Researcher: The binder covers a patch of strands, loops and one helix on UPF0311 protein JO328_15160, from a Hyphomicrobiales bacterium.

The target sequence is MAEIKTELLFKIVLEVPSILDLGETPYGSRRIARVGGGTFEGPKMKGRVLDGGGDWLLLRRDGVLQLDVRLTLETEDKQHVYMTYRGYRHGPKDVIDRLNRGEAVEPSLYYFRATPYFETASQKYTWLNGICAVATGLREPSGPTYHVFQVL

The starting binder, a 92-residue minibinder, is MSLEEYISESWKYAKPYYNKAKKKAGLKDGELKKALKKLKKKPSIENFEELYKEFKKALSKKKDKKYKKEAKKAISAFNNALQGQKEYKRKN

Structure prediction before any mutation:
């Protein structure tokens, strides 16, 4: 039976200074969250999230929240990594309502997953250009947190 | 639960970030106290937005950057709470 093995790449915490709510569109409820900063830290790399990124969120009519994120990471040694991810968050209505009001909710009660991709011109971090990754998300009032895992 | 109850609960979870930033930055009560009293008397998205607006206004008057970390977390918490409230209103 085939298995997927993973290893923690880093934990990333995002700062969201503003959210533009476009309201109901033909595609669903559209929100655009500005990413103004943040930090990431892991065994092989750490640093900060640059201003200028965003999350083009879509809340579908079936209750699935789609994430569509573009970020620039700056490592401690000043290398730049373009990080993108798409993902999904959903769960029972009552669980999502609790999350949305800021309540701490056991992660096993809902689904929050993403698939990151990386791009860099850095020779030191060029190995990022050829990996697959997965992430788990955690919603906190101060901003979202993700644990990002490299698929081995 | 009603929208008013939901907004009250939403404030409960944002309040610690607000309090920490307010204390760290030394923000005066003044307009903040008025906005908070209004929100507690009538929980509504409009009154929550008013508190958030006054909070940002009070921060903009401070030149000291010692509170920058706490302020960023509080701003994020306000934005997160408002979006949850709007989503709840839309769905209910």
């Amino acid at each position: 039976m085939a298995e997927i093995k993973t290893e923690l790449l880093f934990k990333i915490v995002l700062e969201v200074p503003s959210i533009l709510d476009l309201g109901e569109t033909p595609y669903g409820s559209r929100r655009i969250a500005r990413v103004g900063g943040g930090t990431f830290e892991g065994p092989k790399m750490k640093g900060r999230v640059l201003d200028g990124g965003g999350d083009w969120l879509l809340l579908r009519r079936d209750g699935v929240l789609q994430l569509d994120v573009r970020l620039t990471l700056e490592t401690e040694d000043k290398q730049h990594v373009y990080m993108t991810y798409r993902g999904y968050r959903h769960g029972p209505k009552d669980v999502i309502d609790r999350l949305n009001r800021g309540e701490a909710v056991e992660p096993s009660l809902y689904y929050f997953r993403a698939t990151p991709y990386f791009e860099t011109a850095s020779q030191k971090y060029t190995w990022l250009n050829g990996i697959c990754a997965v992430a788990t998300g955690l919603r906190e009032p101060s901003g979202p947190t993700y644990h990002v895992f490299q698929v081995l | 639960m009603s929208l008013e109850e939901y907004i009250s609960e939403s404030w409960k979870y944002a309040k610690p970030y607000y309090n920490k930033a307010k204390k760290k930055a030394g923000l005066k009560d003044g307009e903040l106290k008025k906005a908070l009293k209004k929100l507690k008397k009538k929980p509504s998205i409009e009154n929550f937005e008013e508190l958030y607006k006054e909070f940002k206004k009070a921060l903009s008057k401070k030149k000291d950057k010692k509170y920058k970390k706490e302020a960023k977390k509080a701003i994020s918490a306000f934005n997160n709470a408002l979006q949850g409230q709007k989503e709840y209103k839309r769905k209910n």

How do they meet?

Modeller: The binder's first helix lies against target Asp97 and Arg101 to Glu103. Its fourth runs past target Glu15 to Ile19, Pro141, Ser142 and Arg31. All structures and outcomes here are unverified predictions from a model, not measurements.

Researcher: How does p.Tyr88Asn, in the binder's fourth helix, affect binding?

Modeller: Predicted binding suffers greatly. Tyr88 rests against target Asp97, and with asparagine the model finds no reliable placement for the binder. The ring may provide support that a short amide cannot.

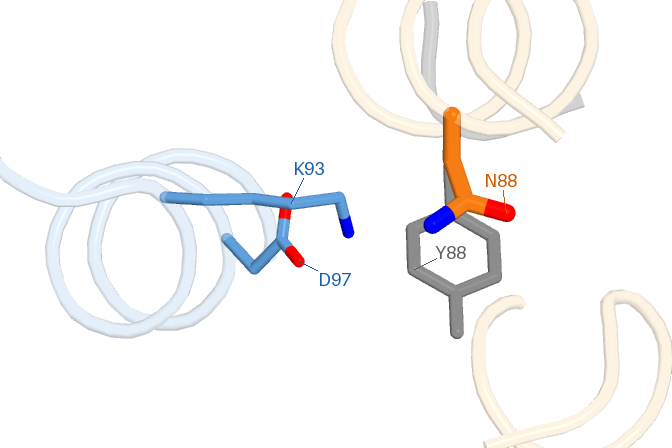
p.Tyr88Asn near target Lys93 and Asp97, with the old side chain gray, the new one orange and target residues blue. Only one of the repeated predictions is pictured each time, with dashes for its possible hydrogen bonds; the description keeps to bonds found in a majority of the models.

Researcher: Does p.Asn79Ala, in the same helix, sacrifice binding strength?

Modeller: No, predicted strength improves. Asn79 hydrogen-bonds to the backbone of target Pro17 and contacts Ile19, whereas alanine only grazes them. Binder Tyr52 now bonds to that backbone, and binder Gln83 to target Asp21. Removing the amide may let its neighbours settle better. This design becomes the parent sequence.

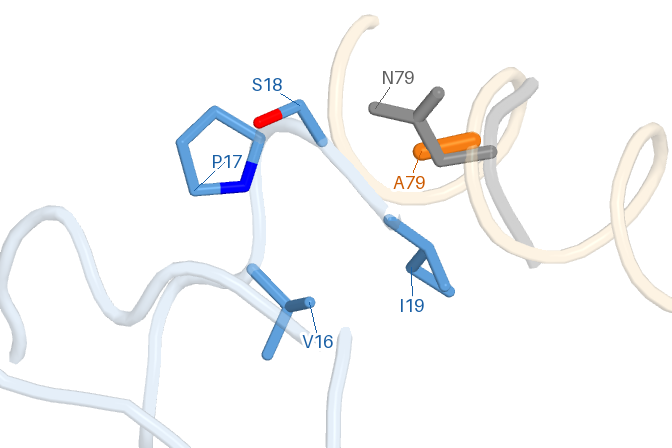
p.Asn79Ala beside target Val16, Pro17, Ser18 and Ile19.

Researcher: Does p.Tyr6Phe, in the first helix, together with p.Gln83Tyr, in the fourth, strengthen binding?

Modeller: No, predicted binding gets weaker. Phe6 still touches target Arg101 but lacks the hydroxyl that bonds to its backbone. Tyr83 keeps contact with target Ile19 and Arg31 but loses the bond to Asp21. Either loss could be responsible.

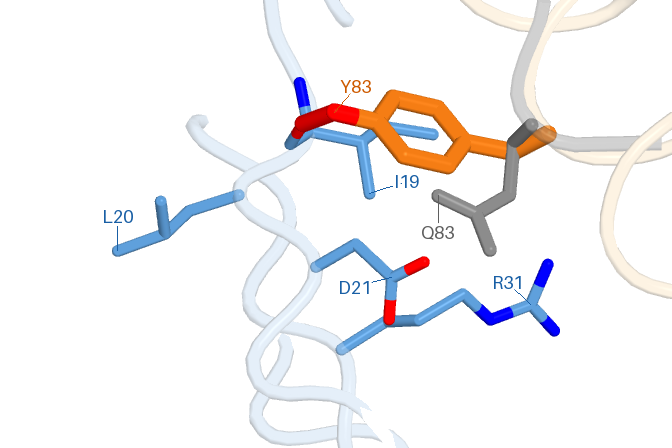
p.Gln83Tyr among target Ile19, Leu20, Asp21 and Arg31.

Researcher: What is the effect of p.Glu9Met, in the first helix?

Modeller: Binding is predicted to suffer badly, and no dependable complex emerges. Glu9 only brushes target Arg101, so direct contact explains little, though its negative charge may complement the arginine.

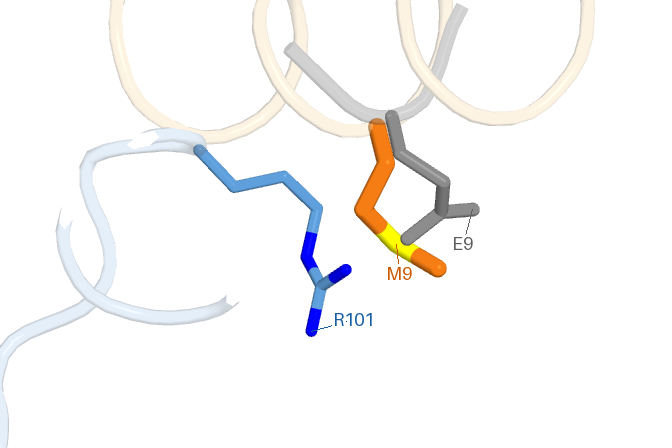
p.Glu9Met near target Arg101.

Researcher: Does p.Glu9Thr cost binding strength?

Modeller: Yes, the model expects a loss. Threonine sits against target Arg101 more fully than glutamate does, but it is uncharged, and binder Lys91 loses its salt bridge to target Asp97. Closer contact apparently does not compensate.

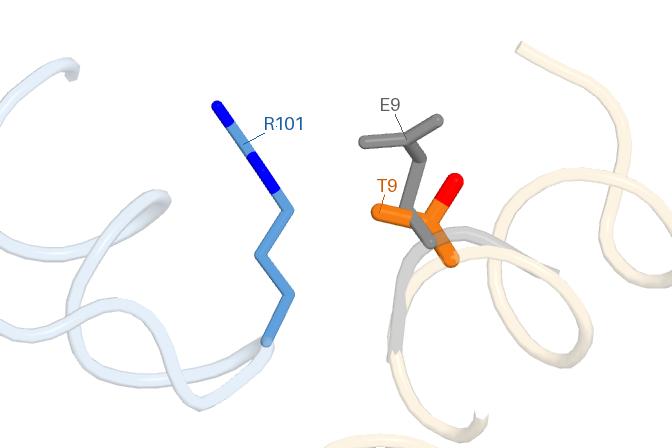
p.Glu9Thr beside target Arg101.

Researcher: Does p.Ala79Gly strengthen binding?

Modeller: No, computed binding weakens. Alanine's light contacts with target Val16 to Ile19 shrink to Ile19 alone, and binder Gln83 loses its bond to target Asp21. Glycine probably leaves a gap and loosens the helix.

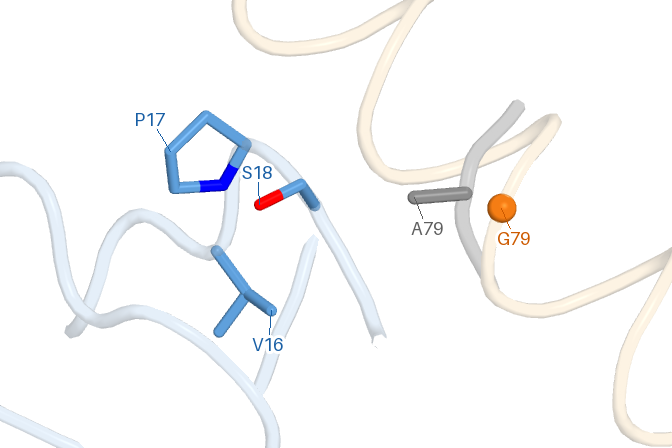
p.Ala79Gly beside target Val16, Pro17 and Ser18.

Researcher: How would you characterise p.Gln83Asp?

Modeller: Predicted binding is essentially unaltered. Aspartate gives up the hydrogen bond to target Asp21, keeps contact with Ile19 and forms a salt bridge with Arg31. That looks like an even trade, and the parent sequence keeps glutamine.

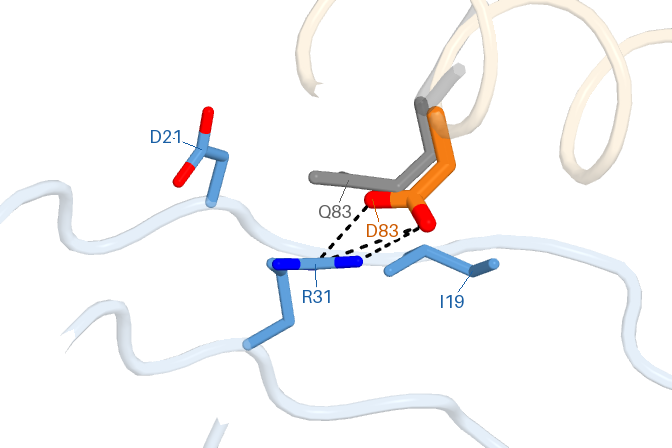
p.Gln83Asp among target Ile19, Asp21 and Arg31.

Researcher: Does p.Ala79Pro sacrifice strength?

Modeller: No, modelled strength is preserved. Proline nestles against target Pro17, Ser18 and Ile19, which alanine only skims. The extra contact may offset the strain proline puts on a helix. Alanine stays.

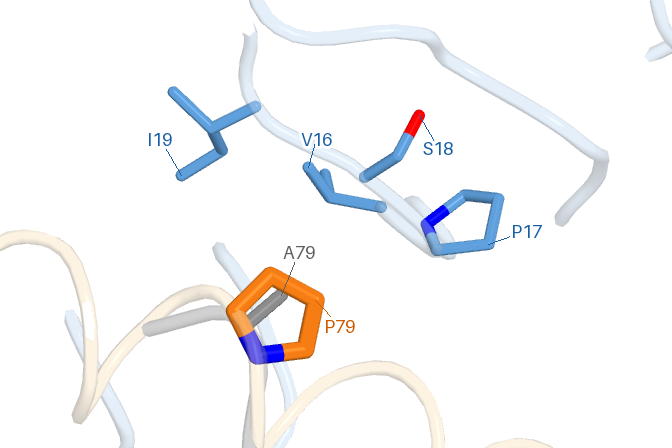
p.Ala79Pro beside target Val16, Pro17, Ser18 and Ile19.

Researcher: Does p.Glu9Tyr make binding stronger?

Modeller: No, it is predicted to be far weaker, with no convincing bound arrangement. Methionine, threonine and tyrosine all remove the charge near target Arg101, and the two larger residues fare worst, suggesting that both charge and bulk matter.

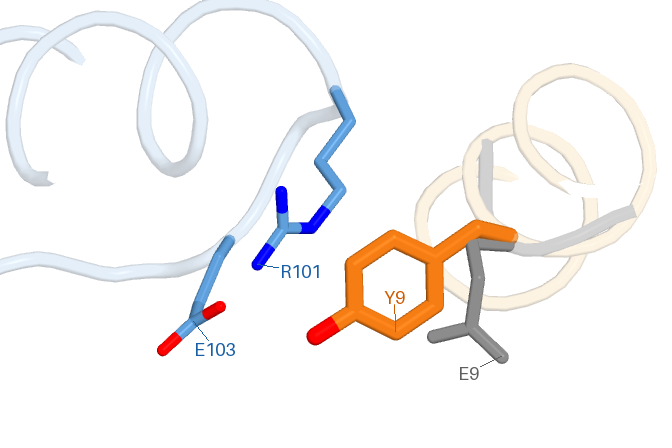
p.Glu9Tyr laid onto the parent sequence's pose, near target Arg101 and Glu103.

Researcher: What do p.Lys72Arg and p.Phe78Leu, both in the fourth helix, do together?

Modeller: Predicted binding improves. Arg72 keeps the lysine's contact and salt bridge with target Glu15, and neither residue at binder position 78 touches the target consistently. The contacts do not explain the gain, and neither mutation can be credited alone. Both enter the parent sequence.

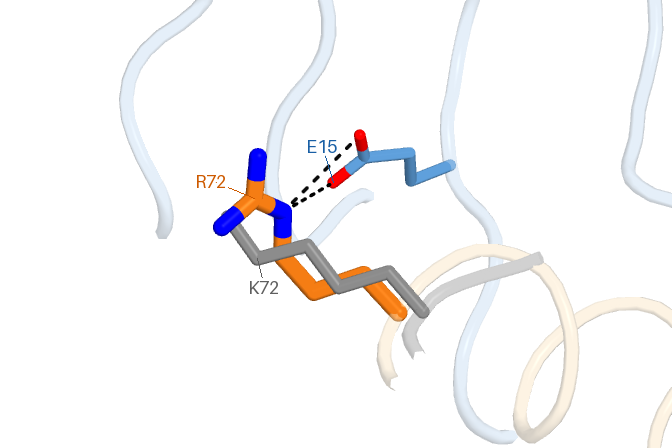
p.Lys72Arg beside target Glu15.

Researcher: Is strength sacrificed with p.Tyr13Asn, in the first helix?

Modeller: No, it is expected to hold. Tyrosine lies across target Arg101, Gly102 and Glu103. Asparagine touches Gly102 and hydrogen-bonds to the Arg101 backbone, perhaps making up for the lost ring. The parent sequence is unchanged.

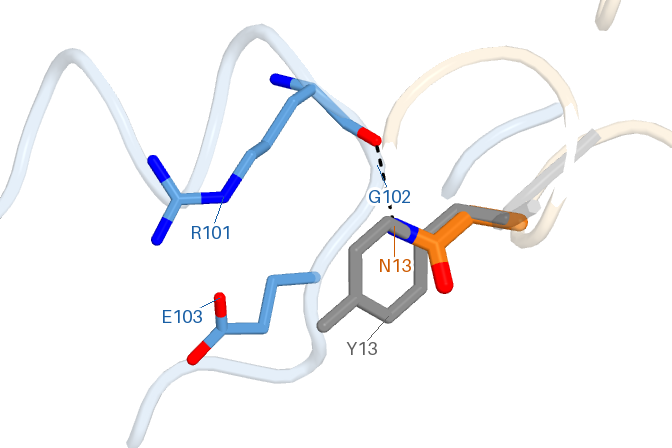
p.Tyr13Asn against target Arg101, Gly102 and Glu103.

Researcher: Does p.Tyr6Gln strengthen binding?

Modeller: No, predicted binding stays about the same. Tyrosine bonds to the backbone of target Asp97 and Arg101, while glutamine touches and bonds to Arg101 alone. A polar group reaching that arginine may suffice. Tyrosine is retained.

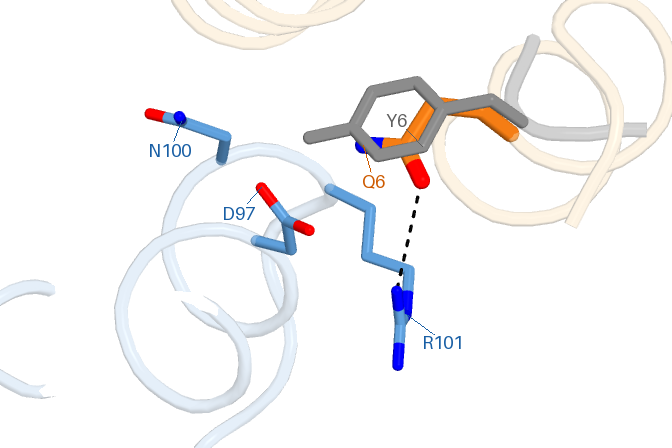
p.Tyr6Gln near target Asp97, Asn100 and Arg101.

Researcher: What is the effect of p.Arg90Glu, late in the fourth helix?

Modeller: Computed binding is largely unaltered. The salt bridge to target Asp21 disappears, and glutamate only grazes target Ser29 and Arg31. That bridge seems dispensable, although the parent sequence keeps it.

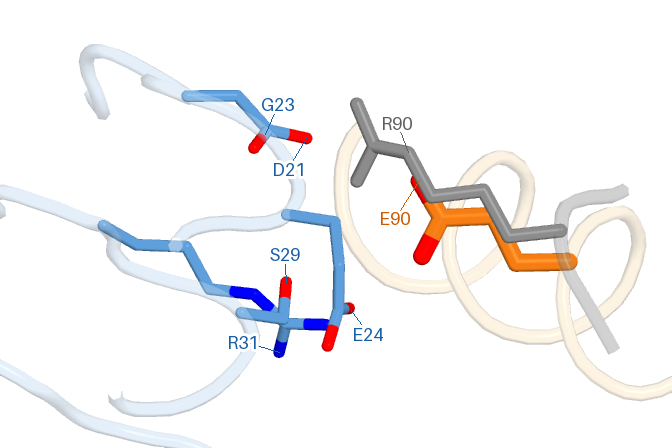
p.Arg90Glu near target Asp21, Gly23, Glu24, Ser29 and Arg31.

Researcher: Does p.Ser76Met, in the fourth helix, sacrifice strength?

Modeller: Yes, predicted strength falls. Serine hydrogen-bonds to the backbone of target Val16. Methionine cannot, though it extends contact to target Ile19 and Gly143. Binder Tyr52 also loses its bond to target Pro17, and binder Glu87 its salt bridge to target Arg31, suggesting that the bulk shifts the binder.

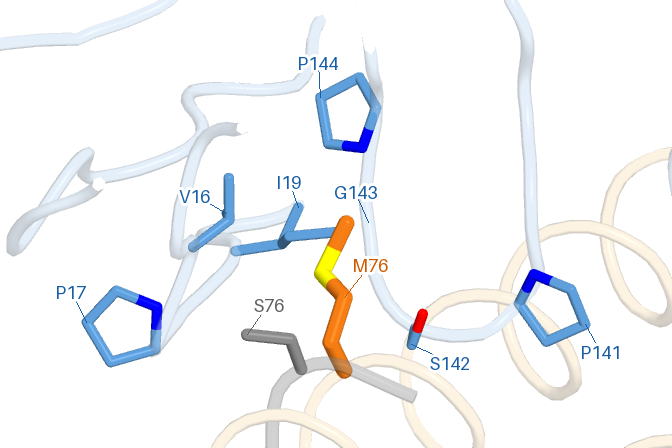
p.Ser76Met among target Val16, Pro17, Ile19 and Pro141 to Pro144.

Researcher: Does p.Ser10Tyr, in the first helix, strengthen binding?

Modeller: No, modelled binding gets much weaker. Serine sits against target Arg101, and tyrosine reaches Asn100 as well. However, binder Tyr6 loses its bonds to the backbone of target Asp97 and Arg101. The new ring probably crowds its neighbour.

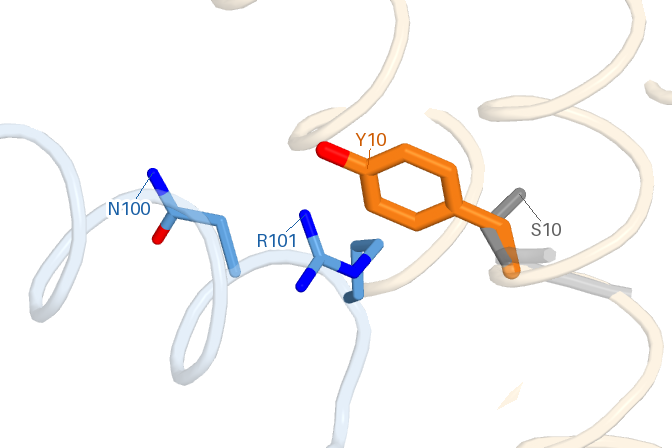
p.Ser10Tyr beside target Asn100 and Arg101.

Researcher: How does p.Ser76Leu affect binding?

Modeller: Binding suffers in the prediction. Leucine adds contact with target Gly143 but, like methionine, forfeits the bond to target Val16, and binder Tyr52 again lets go of target Pro17. This spot appears to suit a small hydrogen-bonding residue.

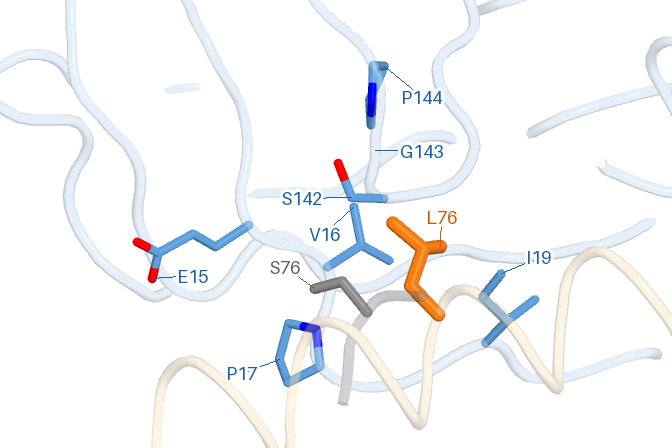
p.Ser76Leu among target Glu15 to Pro17, Ile19 and Ser142 to Pro144.

Researcher: Does p.Asn80Phe, in the fourth helix, give up strength?

Modeller: No, predicted strength improves. Asparagine in the parent sequence only brushes its surroundings, whereas phenylalanine settles against target Leu99, Asn100, Arg139 and Pro141. Binder Ala77 gains a backbone hydrogen bond with target Pro141, and binder Lys91 regains its bridge to target Asp97. The ring plausibly fills an underused, partly nonpolar hollow. The mutation joins the parent sequence.

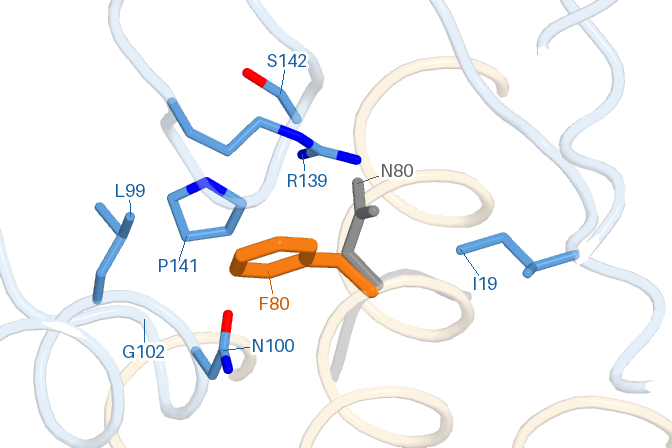
p.Asn80Phe among target Ile19, Leu99, Asn100, Gly102, Arg139, Pro141 and Ser142.

Researcher: Does p.Lys86Gly, further along that helix, strengthen binding?

Modeller: No, binding is expected to weaken. Lysine lies against target Asp21, and glycine makes no lasting contact. Binder Phe80 touches more of the target, but binder Ala77 loses its hold on target Pro141. Both the missing side chain and a more flexible helix may contribute.

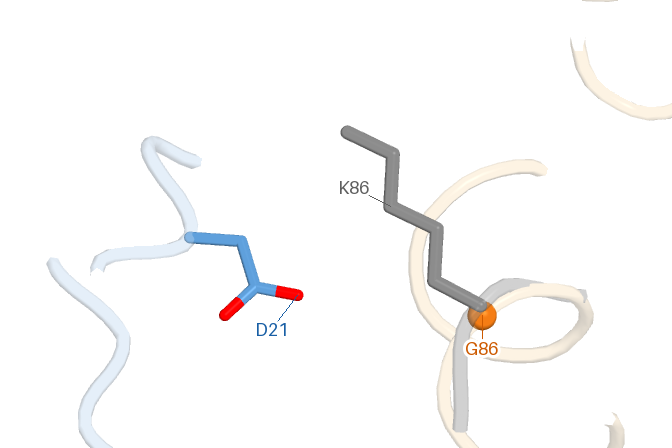
p.Lys86Gly near target Asp21.

Researcher: Which design is best overall?

Modeller: The one carrying p.Lys72Arg, p.Phe78Leu, p.Asn79Ala and p.Asn80Phe. It is predicted to bind far better than the starting binder, with a confidently modelled interface.

Its sequence is MSLEEYISESWKYAKPYYNKAKKKAGLKDGELKKALKKLKKKPSIENFEELYKEFKKALSKKKDKKYKKEARKAISALAFALQGQKEYKRKN

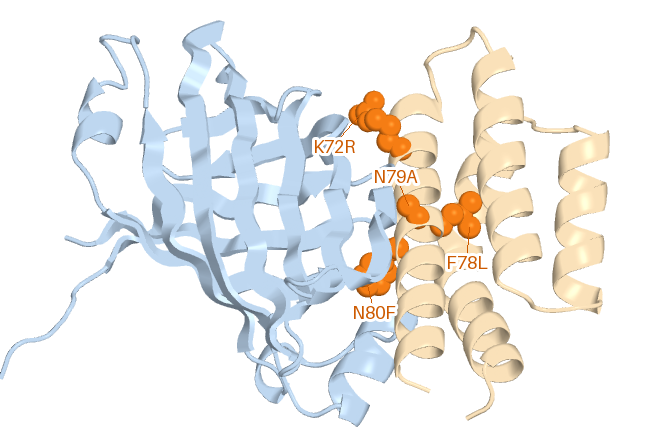
The final complex, with the target pale blue, the binder pale orange and side chains that differ from the start as orange spheres.

Researcher: What does this target want from a binder?

Modeller: Along the binder's fourth helix, the predictions favor an aromatic ring at 80 against target Leu99 and Pro141, serine at 76 bonding to the target's Val16 backbone, and a compact nonpolar residue at 79. They also favor keeping Lys86 beside target Asp21 and Tyr88 against target Asp97. Binder Arg72 and Glu87 pair with target Glu15 and Arg31, though Arg72 is only assessed together with Leu78.

In the first helix, they favor a hydrogen-bonding residue at 6, glutamate at 9 and a small residue at 10, all around target Arg101. Binder positions 13, 83 and 90 tolerate some polar alternatives. The changes to avoid, by these predictions, are bulk at 10 or 76, uncharged replacements at 9, asparagine at 88 and glycine at 79 or 86. Extra contact tends not to pay when it displaces hydrogen bonds to the target's backbone.